The target is a putative Zn-dependent protease (DUF2268) from Pseudomonadota.

Target sequence: MDAWTLHWLEASGSLAELRSDLIGEFDAAYKTVSRLIPPPRLDVLIQRLPGETIPEMGLLGRAYRSTIFSMTLDPDNPNLLPSLRTGTLHRQIVHEVHHCLRIAGPGYGWTLGEALVSEGLAGQFVRHLLGKRPRALGERRYPRRSSSFPGRPEDP

Starting minibinder: SLSKEEKKELAEFLNDIAFMAGVDVEFSEDDTEVLEEIFQIMQEYANGEISAKEFAKRIDEEAEEFKESQ

This is the structural model for those sequences.
């Protein structure tokens, strides 16, 4: 996670018991962003502020400028641990990184279409959805091409 | 065409990606027209019929048109 510096703002409460899990989630989000663009240089402010979070998640992300966002956590909220386990925090981190890029100016960041191309997500979803259908007489899924023809286009 | 369950799965998939891309759009399983169009574009791409660049352009145009219709 070379481009991001994590700053632990613990004057209002320790995050020591969650630190390794939080570092793991930030590293995973860094890898996700890296698949889309070279990660921007960021300062990340991680703090414990009970009552200053979204109750349904136990966390709140906020982009201050193009180079700084915060992640506020409430370890006393019962929804925080589920947010760590289910990928909610990961999605929030990526969301705030993109907000920082949008603050930098138009043309920074990525679009919905670009995200769907990344890592073949669009193609994987089509195969998943159509692969669950029963094969009907006279109706066919989008099959793989024969070995004598070019395959699907590669990811960009 | 997409079944109701397939539209729900597609909407959930698209909303997750849109959230991470910071795009202010939310699809529901009832948004049949836009979901069918987006899925058709996805199938064309999966079949090698359009380039990644053309795919992304067409997806983004559909999402913007949908946003404006809301």

Every structure and effect described here is computed, not measured.

## Mutant 1: I17G and F19Y

The binder with I17G and F19Y is predicted to bind more strongly than the starting design. In binder helix 1, glycine gives up most of I17's contact with target L112, A115 and L116. Y19 keeps the phenylalanine's contacts with target Q92 and H95 and adds a hydrogen bond to Q92. That bond may help, though the substitutions are not tested separately. Both carry forward, making this mutant the reference for comparison.

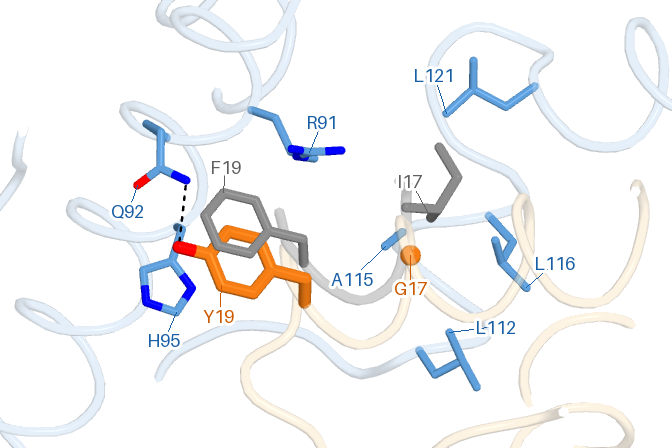
F19Y and I17G near target Q92, H95 and L116, with old side chains gray, new ones orange and target residues blue. In every panel, a dashed line is a polar contact in that particular model; only those that persist from model to model count as bonds in the text.

## Mutant 2: L14Q and G22Y

For predicted binding, L14Q with G22Y is very harmful. The mutant has no reliable placement on the target, so explanations rest on the old contacts. Binder L14 grazes target L112 and L116, oily neighbors for a polar glutamine. Binder G22 lies in a loop by target H98, where glycine's flexibility may matter. The reference stays.

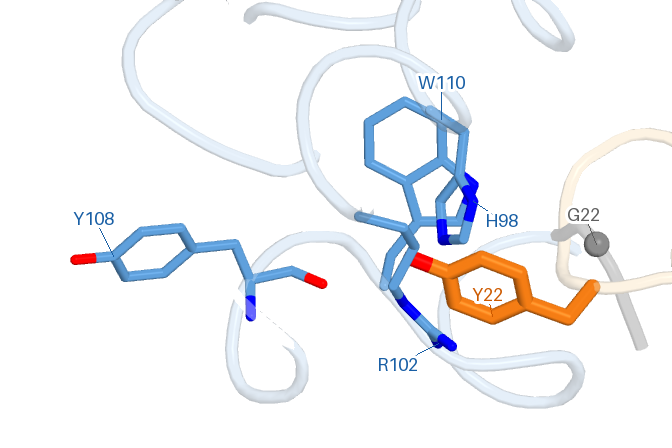
G22Y near target H98 and W110, overlaid on the earlier design's pose.

## Mutant 3: A21I and A56G

With A21I and A56G, binding is expected to fall far below the reference, and the docking becomes uncertain. Binder A21 touches target T111 and hydrogen-bonds to H98 through its backbone, an arrangement that branched isoleucine might disturb. In helix 3, glycine removes the methyl group facing target G113 and E114.

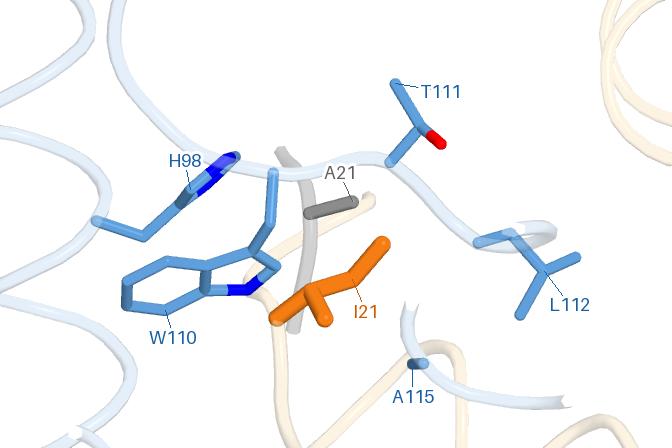
A21I near target H98, W110 and T111.

## Mutant 4: I59L and A63F

The binder with I59L and A63F is a far weaker predicted binder than the reference, with no dependable bound structure. In helix 3, I59 rests against target L112 and G113, while A63 only brushes L112. Both replacements are hydrophobic, so altered shape or bulk is a likelier problem than polarity.

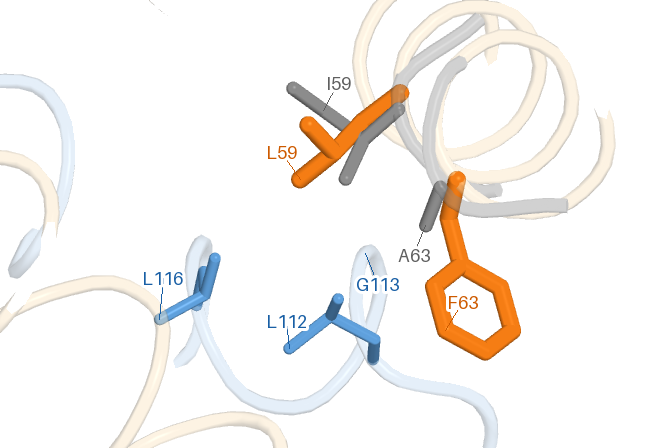
I59L and A63F near target L112, G113 and L116.

## Mutant 5: F39N and F55W

F39N with F55W is strongly detrimental to modelled binding, leaving the binder's position unresolved. F39, in binder helix 2, covers target V126, L129 and L130, a nonpolar patch poorly suited to asparagine. F55, in helix 3, fits against target L116, V117 and A122, where tryptophan may be too large.

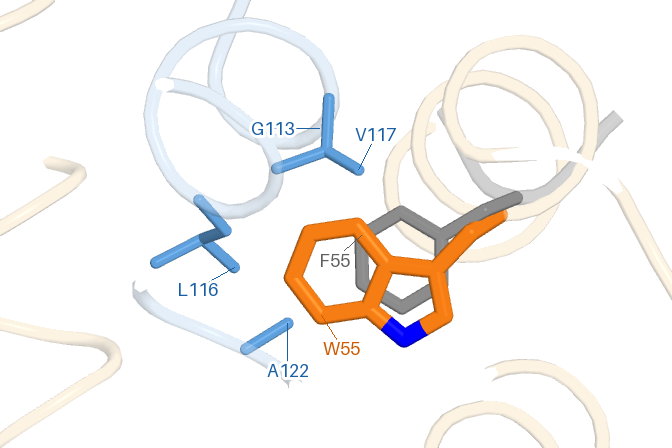
F55W near target L116, V117 and A122, overlaid on the earlier design's pose.

## Mutant 6: L14N and Y19V

Once L14N and Y19V are introduced, expected binding drops sharply, and no trustworthy complex emerges. Valine lacks both the ring that binder Y19 lays against target Q92 and H95 and the hydroxyl for bonding to Q92. Asparagine again puts a polar group beside target L112 and L116.

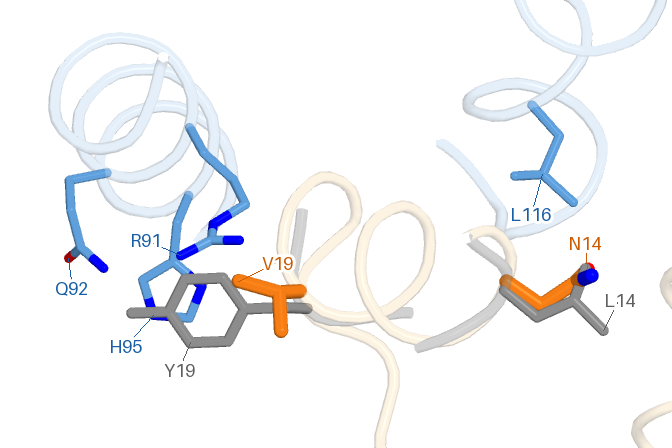
Y19V and L14N near target Q92, H95 and L116, overlaid on the earlier design's pose.

## Mutant 7: E9Y and D60Y

The binder with E9Y and D60Y is predicted to be much weaker than the reference, and its placement is unclear. Binder E9 forms a salt bridge with target K132 and a hydrogen bond with H128. Binder D60 hydrogen-bonds to target T111 and the G113 backbone. Bulky, neutral tyrosines probably cannot reproduce these carboxylate interactions.

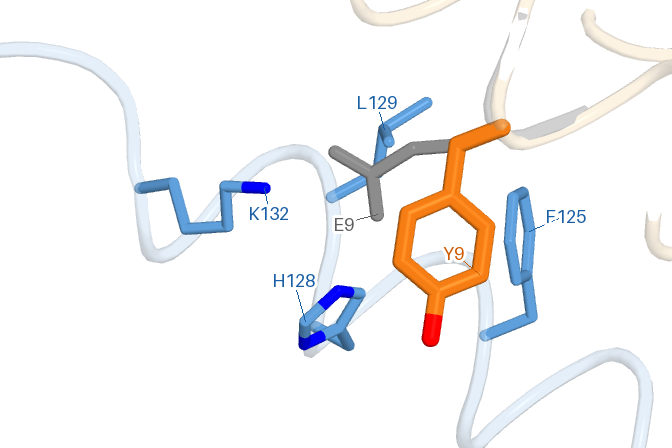
E9Y near target H128 and K132, overlaid on the earlier design's pose.

## Mutant 8: Y19F and A21D

For computed binding, Y19F with A21D makes little difference. Binder F19 keeps the ring contacts but loses the hydrogen bond to target Q92. D21 retains the backbone bond to target H98, touches W110 and L112, and hydrogen-bonds to W110, while binder M20 loses its own bond to W110. Gains and losses may cancel, and the reference stays.

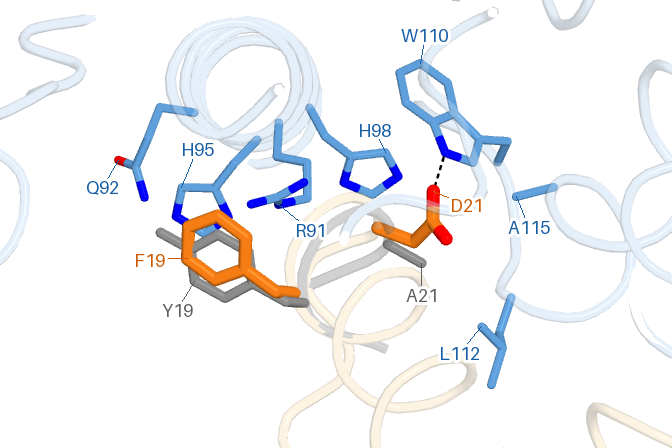
A21D and Y19F near target Q92, H95, H98 and W110.

## Mutant 9: A21L and A63G

With A21L and A63G, binding is expected to decline steeply, without a credible docked arrangement. Leucine may fit poorly where binder A21 meets target H98 and T111, although the tolerated aspartate argues against a simple size limit. A63 has little contact to lose, but glycine could loosen helix 3.

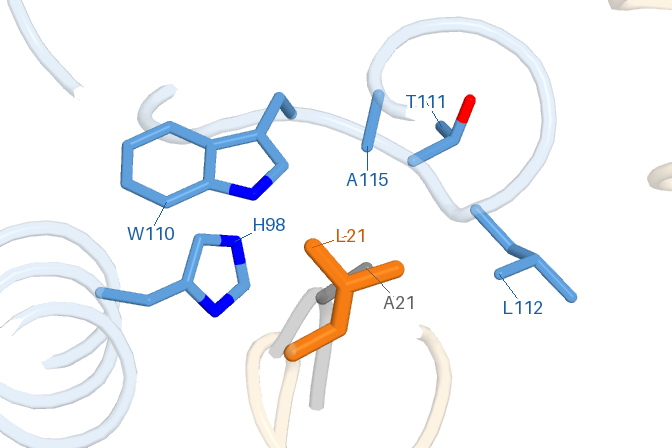
A21L near target H98, W110 and T111.

## Mutant 10: Q43R and A63Y

The binder with Q43R and A63Y has weaker predicted binding than the reference. Binder R43, like the glutamine, only skims target V126 and L130. Y63 makes fuller contact with target L112, as does binder F27, while D16 loses its packing against target R91. These contacts do not clearly explain the decline.

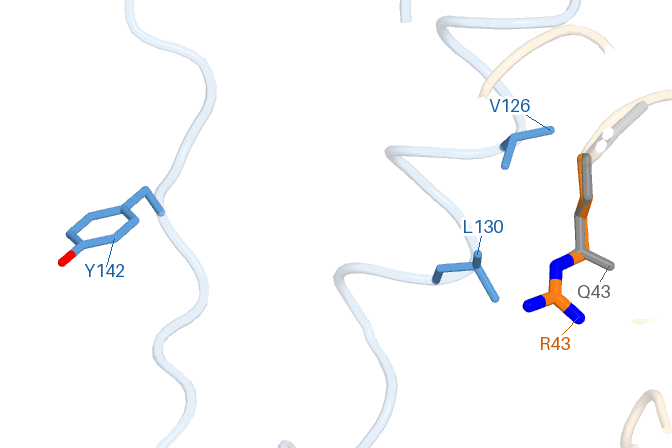
Q43R near target V126 and L130.

## Mutant 11: E6S and F13M

For predicted binding, E6S with F13M is beneficial. Binder S6 still touches target L129 but gives up the salt bridge to R133. M13 keeps the phenylalanine's contacts with target L121 and F125 and loses L116, while binder F39 shifts from L130 to F125. Flexible methionine may let the helices settle better, but the contacts leave the gain largely unexplained. This mutant becomes the reference.

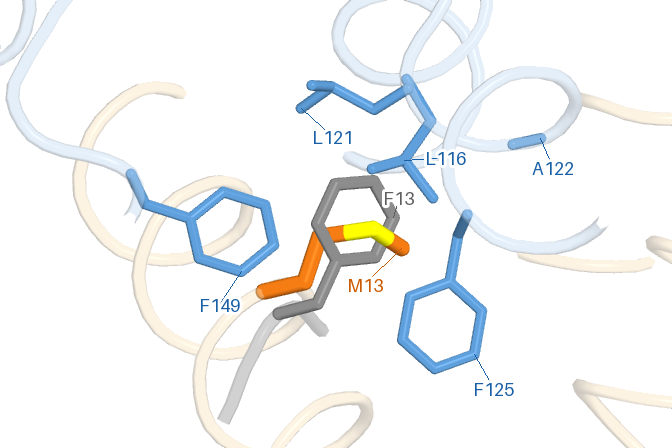
F13M near target L116, L121 and F125.

## Mutant 12: M20L and A21L

Once M20L and A21L are made, expected binding falls far below the reference, and the binding mode is in doubt. Binder M20 lies against target R91 and V94, and its backbone bonds to W110. Shorter, branched leucine may not follow that path, though A21L, shared with mutant 9, could be enough to explain the loss.

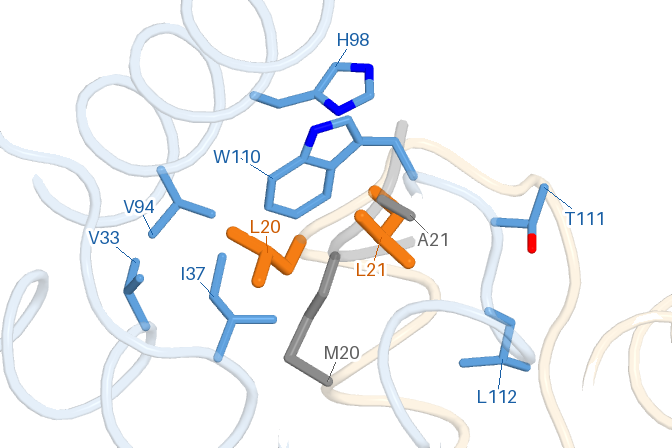
M20L and A21L near target V94, H98 and W110.

## Mutant 13: A56K and D60E

The binder with A56K and D60E is modelled as far weaker than the reference and cannot be placed with confidence. Lysine could pair with target E114, but may crowd the close approach of binder A56 to G113. Glutamate keeps D60's charge, yet its extra carbon may misalign the hydrogen bonds to target T111 and the L112 and G113 backbone.

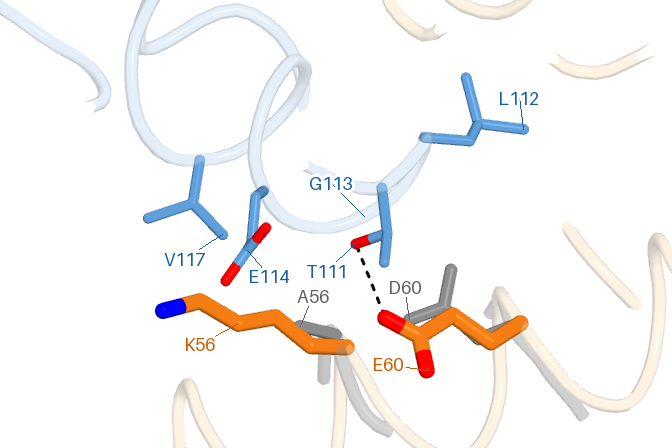
A56K and D60E near target T111, G113 and E114.

## Mutant 14: E9V and D60T

E9V with D60T is very damaging to predicted binding, and the complex is poorly defined. In the current reference, binder E9 contacts only target F125, so suspicion falls more on D60. Threonine can hydrogen-bond, but probably cannot replace a carboxylate against target T111 and the neighboring backbone.

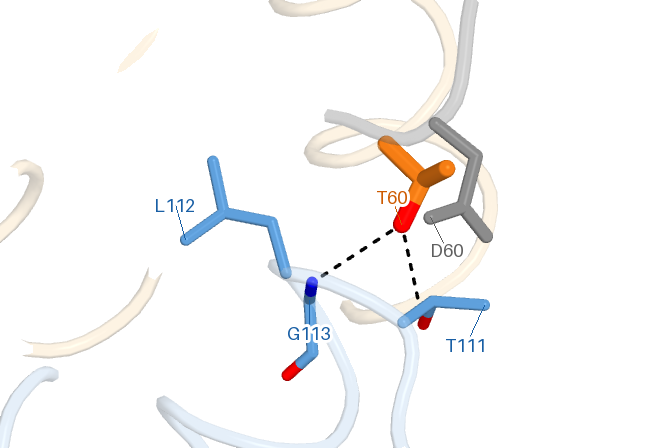
D60T near target T111, L112 and G113.

## Mutant 15: A21G and A46I

With A21G and A46I, binding is expected to weaken greatly, with no convincing fit to the target. Glycine removes binder A21's methyl group from target T111 and may loosen the end of helix 1. In helix 2, A46 already touches target V126, so isoleucine may lack room.

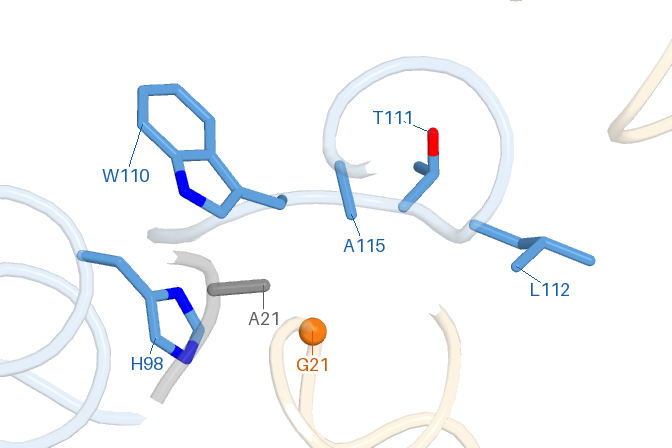
A21G near target H98 and T111.

## Mutant 16: L10V and L14V

The binder with L10V and L14V is a stronger predicted binder than the reference. V10 keeps the contact with target F125, and V14 engages target L112, which the leucine only grazed. Binder A18 also reaches L112 and M20 reaches E119, while M42 and F55 leave A122. Smaller nonpolar side chains may seat helix 1 more closely. Both substitutions carry forward into the new reference.

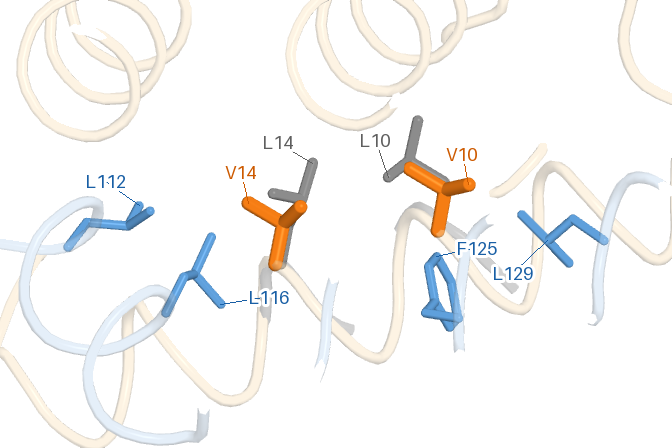
L10V and L14V near target L112, L116 and F125.

## Mutant 17: V10L and Y19L

For computed binding, V10L with Y19L is unfavorable. Binder L19 still touches target R91 and H95 but loses all contact with Q92, including the hydrogen bond. L10 touches target F125 as valine does, while binder A18 and A21 lose L112. Either the missing ring or a reseated helix could be responsible. The reference stays.

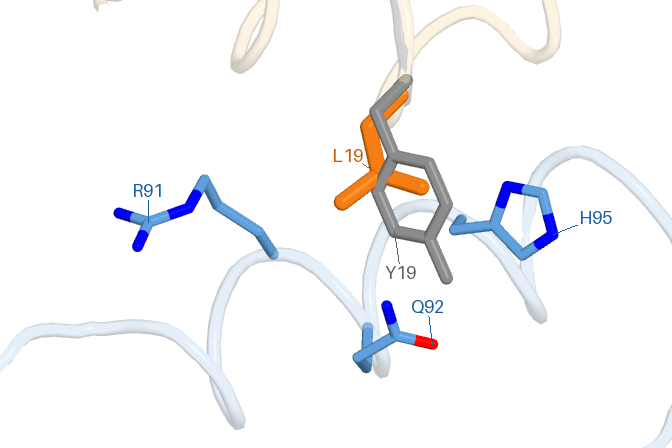
Y19L near target R91, Q92 and H95.

## What the target wants

The best design is mutant 16, predicted to bind far better than the start through a confidently modelled interface. It carries E6S, L10V, F13M, L14V, I17G and F19Y, all in helix 1.

Final sequence: SLSKESKKEVAEMVNDGAYMAGVDVEFSEDDTEVLEEIFQIMQEYANGEISAKEFAKRIDEEAEEFKESQ

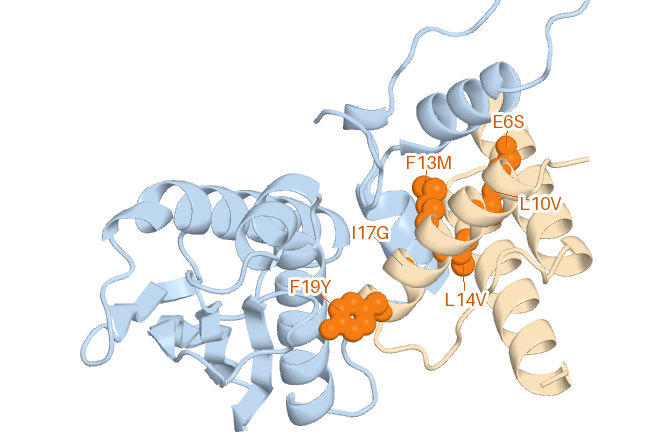
The final complex, with the target pale blue, the binder pale orange and side chains that differ from the start as orange spheres.

Because substitutions come in pairs, individual preferences are inferences. The predictions favor modest nonpolar side chains at binder positions 10, 13 and 14, facing target L112, L116 and F125, together with glycine at 17. They favor an aromatic ring at 19 against target Q92 and H95, followed by M20 and A21, whose backbones bond to target W110 and H98. Aspartate at 21 is also tolerated alongside F19.

In the other helices, the favored design keeps hydrophobic F39, F55 and I59, small A46 and A56, and D60 bonded to target T111 and the adjoining backbone. Binder E9 and D16 supply salt bridges to target K132 and R91.

The predictions argue against polar amides at binder position 14, aliphatic residues at 19, and isoleucine, leucine or glycine at 21. They also discourage added bulk at 46, 55, 56 or 63, and replacing D60, even with glutamate.